The target is a bacterial methylated-DNA-[protein]-cysteine S-methyltransferase DNA binding domain-containing protein.

Target sequence: MNPQHAAFIAIVRTIPPGWVMSYGQVARAAGLPRHARRVGVALKQLPEGEEAPWWRVVSGEGRISARGLDGSDDLQRVLLQHEGVQFSAEGRIDLRRFAWG

Starting nanobody, numbered sequentially: QVQLVESGGGLVQAGGSLRLSCAASGFTSSIKFLAWFRRAPGKEREFVAAILNGRGTKFYTDSVKGRFTISRDHAKNTVSLQMNSLRPEDTAVYYCAAMTLYEDFDVPENFDYWGQGTRVTVSA

In silico complex, binder last:
């Protein structure tokens, strides 16, 4: 894992159950504030044996992203709801309530 | 349809270890979560561990974290539960279960397929 990706994953591992961070928050916390897009790449490329709560990272608007044909947005919603994160009728998470850090 | 068969239960002294296995067959590509539940005498089924099909993300109930490890062998279509540092309160019938939709993985009612169970007894 390259050092930049490792820095992002290390931050993601700090997010407790029931809390989220935005991609931008993760990038800033890792000391790479201009690299929010690279957080998403790091999470998508996470090796199968690596454990990190990737589902706890959301957009700056509190949305989970569609991830293509495998239904990953349904999975992310289920995992977050299991931890007590609430979605509005429009599918947004209130980051004032649920953002970590 | 999916069929699940557990094995590996038995009698063990406290502090010991056991490895449970669950062989999955049939239409296994439909499975989203594989999980272990347990039922102690006189109690309801409780969640023990789950593994996400695909990425292999693992989830555990708090009382087993650090002692139990769920794992999956794709080549053999098996899910396993390595149980270390066993305690008398781990005594139960352990059930393998499969869920074909993304639902809460610690709710037994969300699981579509169940094994017959394997008994684990942990003596003091």
């Amino acid at each position: 894992m390259n050092p930049q990706h490792a820095a992002f994953i290390a931050i993601v591992r700090t997010i407790p159950p029931g809390w989220v961070m935005s991609y931008g928050q993760v990038a800033r916390a890792a000391g790479l504030p201009r690299h929010a897009r690279r957080v998403g790449v790091a999470l998508k490329q996470l090796p199968e044996g690596e454990e990190a709560p990737w589902w706890r990272v959301v957009s700056g608007e509190g949305r989970i992203s569609a991830r293509g044909l495998d239904g990953s947005d349904d999975l992310q919603r289920v995992l977050l709801q299991h931890e007590g994160v609430q979605f509005s009728a429009e599918g947004r998470i209130d980051l004032r309530r649920f953002a970590w850090g | 349809q999916v069929q699940l068969v557990e094995s590996g239960g038995g009698l063990v002294q406290a502090g010991g270890s056991l490895r449970l296995s669950c062989a999955a067959s049939g239409f296994t590509s439909s499975i989203k979560f594989l999980a272990w539940f347990r039922r102690a005498p006189g109690k309801e089924r409780e969640f023990v561990a789950a593994i996400l099909n695909g990425r292999g993300t693992k989830f555990y109930t708090d009382s087993v974290k650090g002692r139990f490890t769920i794992s999956r062998d794709h080549a053999k279509n098996t899910v396993s539960l390595q149980m270390n540092s066993l305690r008398p309160e781990d005594t139960a019938v352990y059930y393998c279960a499969a869920m074909t939709l993304y639902e809460d993985f610690d709710v037994p009612e969300n699981f579509d397929y169940w094994g017959q169970g394997t008994r684990v007894t942990v003596s003091a």

None of these binders has been made or assayed; all structures and binding effects are predictions.

Introducing p.Phe105Asn brings a decline in predicted binding. In the parent sequence, Phe105 of CDR3 rests against target Leu79 and His82. The variant cannot be placed reliably on the target, perhaps because a small polar amide cannot cover this patch as the ring does.

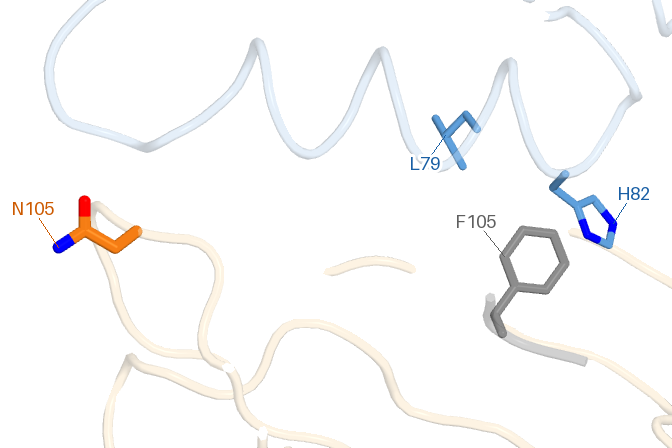
p.Phe105Asn beside target Leu79 and His82, with the old side chain gray, the new one orange and target residues blue. Each close-up shows one of several predicted models, with close polar atoms joined by dashes; a bond that most other predictions lack is treated as absent in the text.

For p.Arg55Trp, the computed verdict is destabilizing for binding. Arg55 of CDR2 lies against target Trp54, and its replacement leaves no dependable binding geometry. A rigid indole may fit poorly where a flexible, charged chain sat.

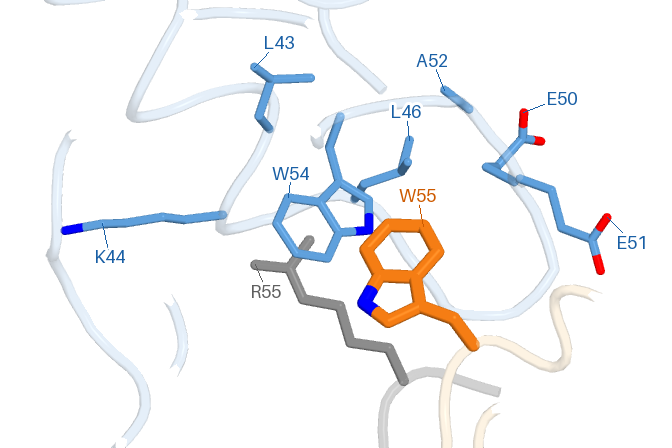
p.Arg55Trp near target Leu43, Leu46 and Trp54.

The model says that p.Phe33Tyr, p.Leu52Phe, p.Phe59Arg and p.Asp106Leu together weaken the interface. Originally, binder Phe33 (CDR1) and Leu52 (CDR2) meet target Leu75, Phe59 (CDR2) meets target Trp55 and Leu79, and Asp106 (CDR3) meets target His82. The variant's placement is uncertain. Putting a charge against hydrophobic residues is a plausible cost, but no mutation is isolated.

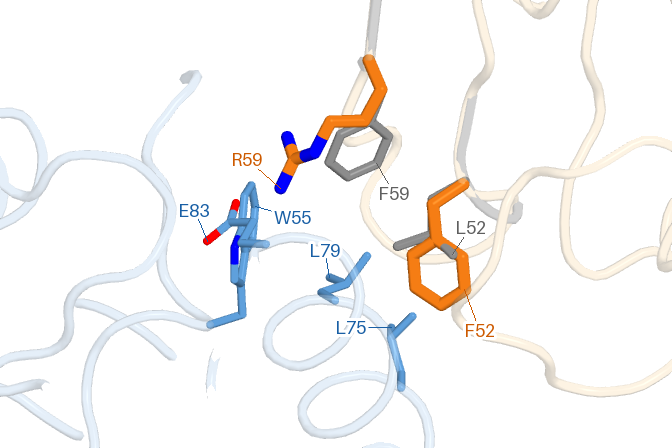
p.Phe59Arg and p.Leu52Phe overlaid on the parent complex, with target Trp55, Leu75 and Leu79.

Introducing p.Glu103Arg improves predicted binding. Either side chain at this CDR3 position only grazes target Val78, but neighboring binder Asp104 now packs against and hydrogen-bonds to target His82. The charge reversal may therefore act indirectly, through the loop. This variant becomes the parent sequence.

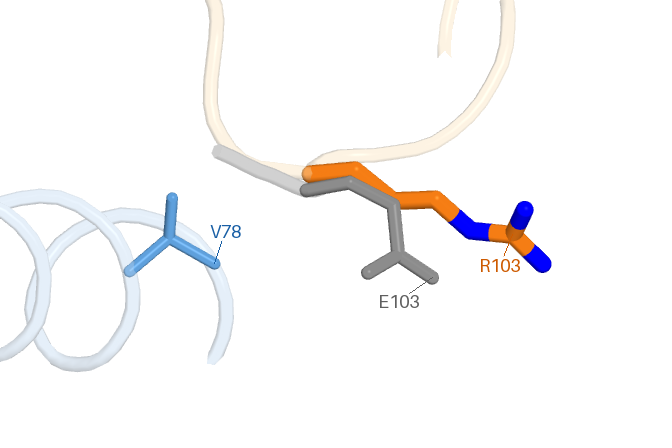
p.Glu103Arg beside target Val78.

The mutation p.Arg55Phe is predicted to be strongly destabilizing for binding. In the parent, binder Arg55 contacts target Trp54 and shares a main-chain hydrogen bond with target Gly49. Phenylalanine yields no convincing arrangement, suggesting that an aromatic ring cannot substitute for arginine here.

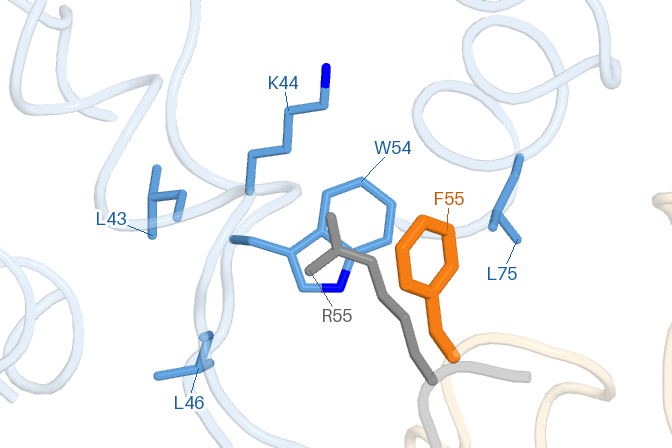
p.Arg55Phe near target Leu43, Trp54 and Leu75.

According to the model, p.Tyr102Met weakens the interface. Methionine keeps this CDR3 position's contacts with target Asp74 and Leu75 and also reaches Val78, but binder Asp106 stops packing against target His82. That loss may outweigh the local gain.

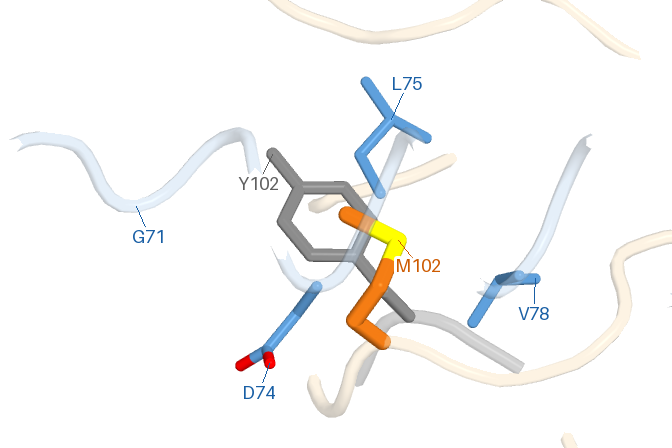
p.Tyr102Met with target Asp74, Leu75 and Val78.

Combining p.Lys58Thr, p.Leu101Phe, p.Arg103Ser and p.Glu109Gly lowers expected binding. Before and after, binder positions 58 (CDR2) and 103 only brush target Glu51 and Val78, respectively, while 101 and 109 (CDR3) make no lasting contact. The cost seems indirect: binder Arg55 loses its main-chain bond to target Gly49, and binder Asp104 its packing against target His82.

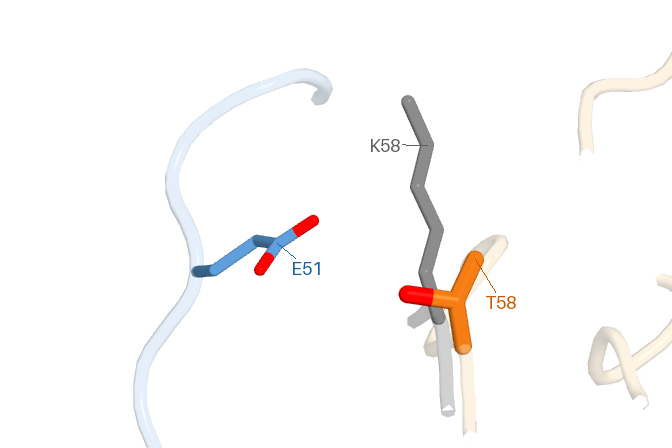
p.Lys58Thr beside target Glu51.

For p.Phe111Tyr, the computed verdict is stabilizing for binding. Neither ring at this CDR3 position engages the target consistently, while the hydrogen bond to target His82 passes from binder Asp104 to Asp106. These contacts do not explain the gain. The mutation joins the parent sequence.

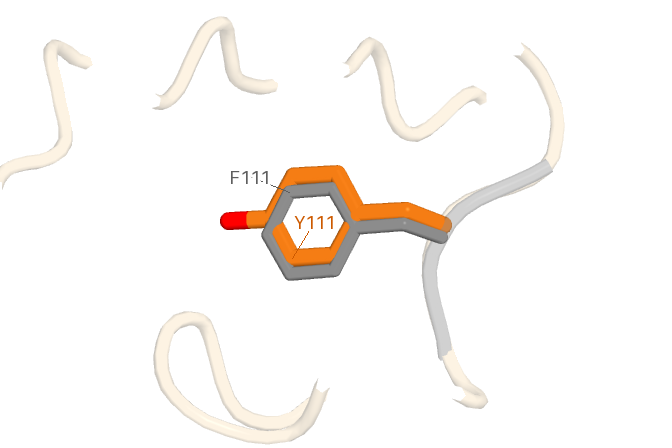
p.Phe111Tyr, with no target residue near enough to draw.

The model says that p.Arg55Phe, applied to this parent, greatly weakens the interface. Here binder Arg55 hydrogen-bonds to the backbone of target Leu43 and Leu69, besides contacting target Gly49 and Trp54. A phenyl ring cannot donate such bonds, which may be why the variant finds no reliable placement.

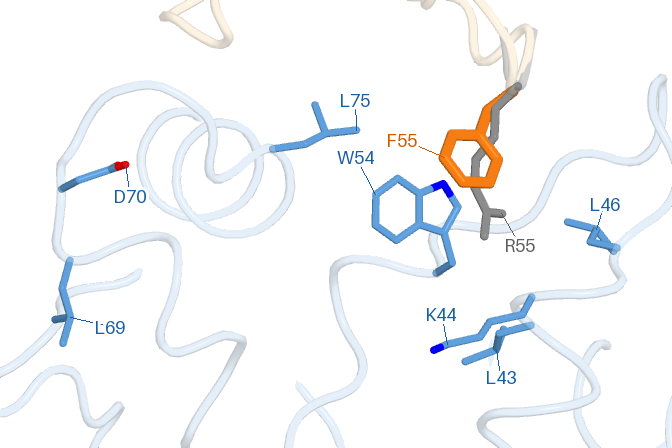
p.Arg55Phe among target Leu43, Trp54 and Leu69.

Introducing p.Tyr102Met into the same parent brings a large decline in predicted binding. Binder Tyr102 sits against target Asp74 and Leu75, whereas the variant's geometry is too uncertain to assign contacts. The heavier penalty suggests that this mutation's effect depends on the surrounding sequence.

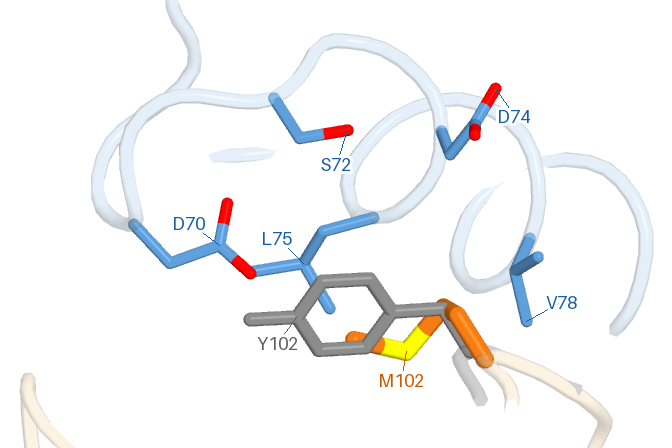
p.Tyr102Met near target Ser72, Asp74, Leu75 and Val78.

The combination of p.Leu52Asn, p.Thr57Leu, p.Leu101Glu and p.Tyr102Met is computed to be stabilizing for binding. In CDR2, Asn52 still meets target Leu75, and Leu57 trades threonine's hydrogen bond to target Trp54 for packing across both target Trp54 and Trp55. Binder position 101 still has no stable contact, while Met102 spans target Asp73, Asp74, Leu75 and Val78.

Elsewhere, binder Arg55 gains target Leu75, and the bond to target His82 returns from binder Asp106 to Asp104. Binder Phe59 and framework His74 lose packing against target Trp55 and Glu48, respectively. Broader nonpolar coverage may explain the gain, though no single mutation can be credited. All four enter the parent sequence.

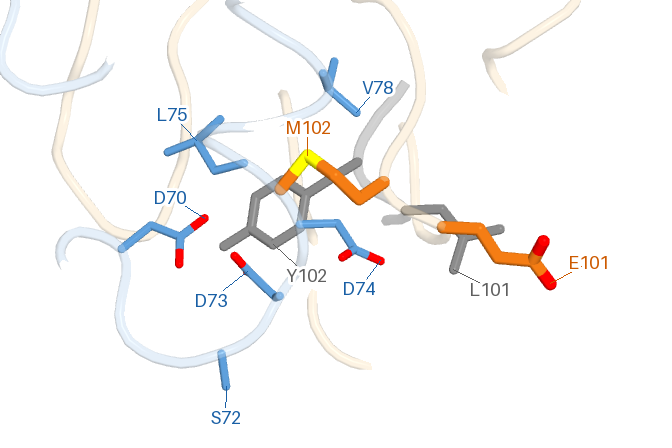
p.Tyr102Met and p.Leu101Glu with target Asp73, Asp74, Leu75 and Val78.

In the model, p.Arg55His, p.Leu57Met, p.Arg103Thr and p.Phe105Leu together severely weaken the interface, leaving no trustworthy arrangement. The set alters both the CDR2 contacts around target Trp54 and the CDR3 contacts at target Leu79 and His82. Histidine lacks arginine's reach and leucine lacks phenylalanine's flat face, so both regions may suffer.

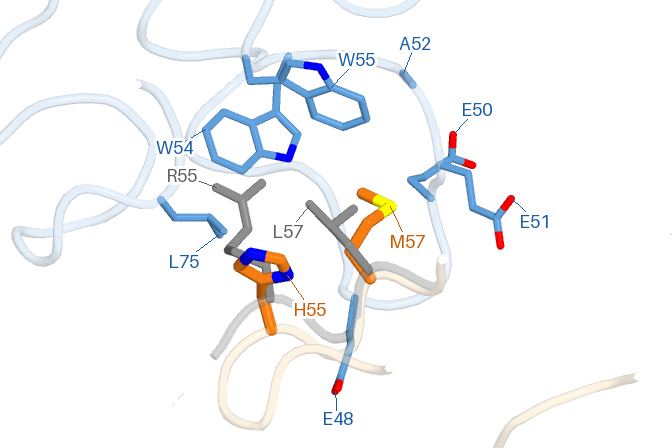
p.Arg55His and p.Leu57Met overlaid on the parent complex, with target Trp54, Trp55 and Leu75.

Introducing p.Arg55Tyr, p.Leu57Ile, p.Arg103Val and p.Asp106Tyr sharply reduces predicted binding, and the nanobody shifts. Binder Tyr55 meets target Ser72 in place of Trp54, Leu69 and Leu75. Binder Ile57 only skims target Trp54 and Leu75, and binder position 103 stays marginal. Binder Tyr106 settles against target His82, while Phe105 leaves that residue and gains target Val78. Binder Met102 loses target Leu75, and binder His74 its hydrogen bond to target Glu48. The new contacts apparently fail to compensate.

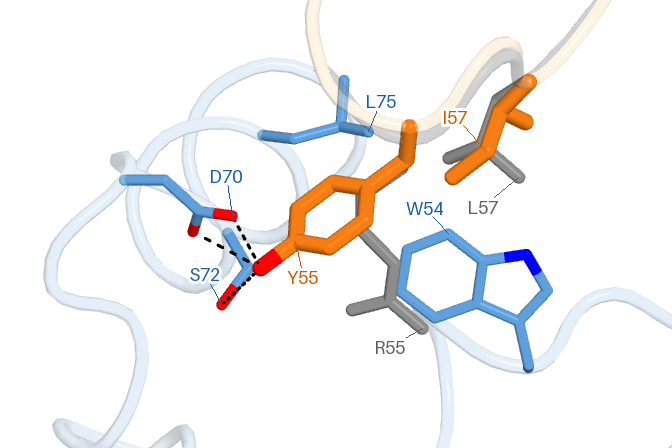
p.Arg55Tyr and p.Leu57Ile, with the parent overlaid on the variant complex, near target Trp54, Ser72 and Leu75.

For p.Asn52Glu, p.Lys58Gln, p.Arg103Ser and p.Asp104Ser, the predicted verdict is destabilizing for binding. Contacts at binder positions 52, 58 and 103 are unchanged, but Ser104 gives up aspartate's hydrogen bond and packing with target His82 and merely grazes target Val78. Binder Arg55, His74 and Met102 also lose contacts with target Leu75, Glu48 and Asp73, respectively. The missing carboxylate at 104 is one plausible contributor.

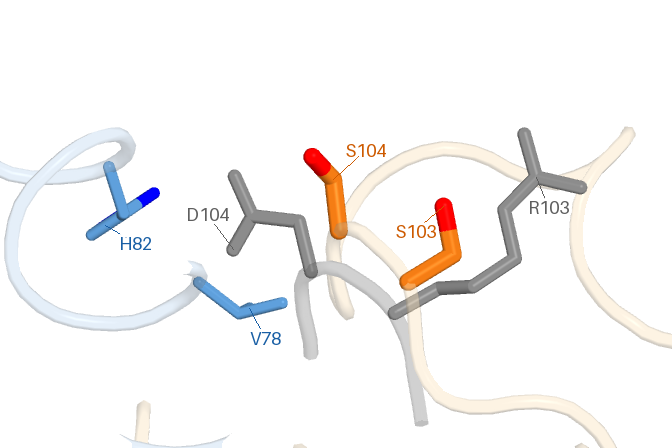
p.Asp104Ser and p.Arg103Ser beside target Val78 and His82.

The model says that p.Leu57Ala, p.Lys58Asp, p.Phe105Tyr and p.Asp106Trp greatly weaken the interface, and no clear binding geometry emerges. Alanine probably leaves target Trp54 and Trp55 less covered, while the larger CDR3 rings may crowd target His82. Binder Lys58 has no persistent contact to lose.

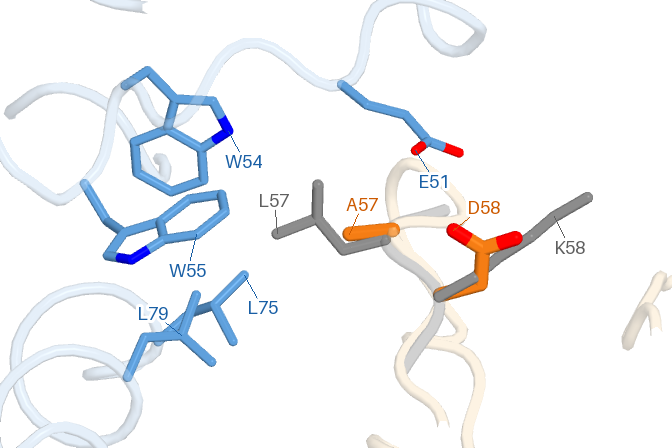
p.Leu57Ala and p.Lys58Asp overlaid on the parent complex, with target Glu51, Trp54 and Trp55.

Introducing p.Arg103Leu lowers predicted binding. Leucine, like arginine, scarcely reaches target Val78, while binder Met102 loses target Asp73 and binder Arg55 gains target Asp70. Arginine may help through loop shape or attraction to the target's acidic residues, but its direct contacts do not account for the result.

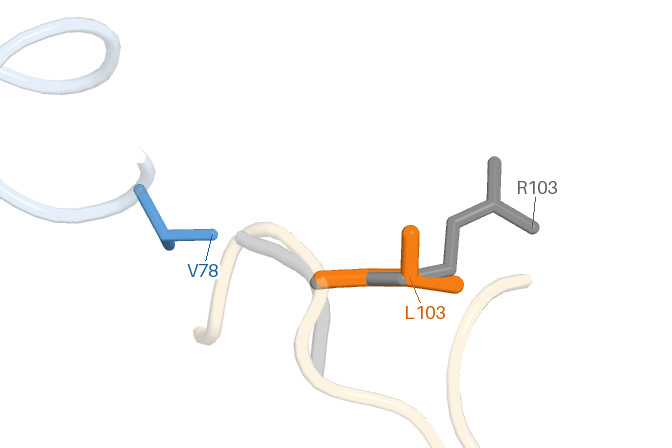
p.Arg103Leu beside target Val78.

The best design carries p.Leu52Asn, p.Thr57Leu, p.Leu101Glu, p.Tyr102Met, p.Glu103Arg and p.Phe111Tyr. It is predicted to bind far better than the starting nanobody, with moderate confidence in the modelled interface.

Final sequence: QVQLVESGGGLVQAGGSLRLSCAASGFTSSIKFLAWFRRAPGKEREFVAAINNGRGLKFYTDSVKGRFTISRDHAKNTVSLQMNSLRPEDTAVYYCAAMTEMRDFDVPENYDYWGQGTRVTVSA

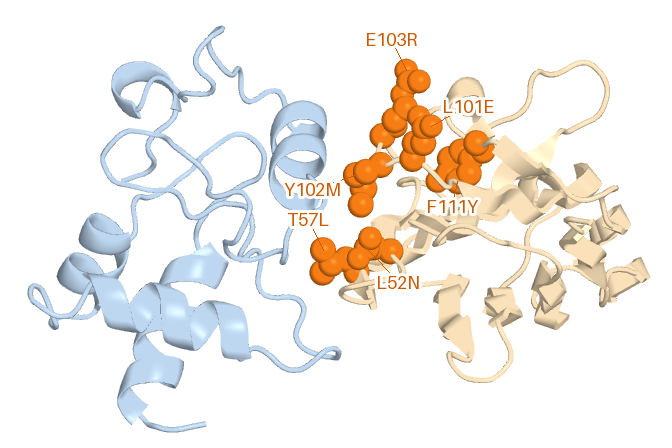
The final complex, with the target pale blue, the binder pale orange and mutated side chains as orange spheres.

The predictions favor a binder that covers the target's helical Leu75, Val78, Leu79 and His82 and its loop residues Trp54 and Trp55. Binder Phe33, Phe59 and Phe105 supply aromatic packing on the helix, with Asn52 alongside. At the tryptophans, the favored binder has a nonpolar Leu57 and the long Arg55, which both packs and hydrogen-bonds to target backbone. Binder Asp104 and His74 add hydrogen bonds to target His82 and Glu48, respectively. Binder Arg103 and Tyr111 are preferred despite little direct contact, and Met102 is favored only with its accompanying mutations.

The predictions disfavor aromatic replacements at binder position 55, asparagine at 105, and glutamate or leucine at 103. Shrinking position 57, charging 59 and removing the carboxylate at 104 also look unfavorable, although that evidence comes only from combined mutations.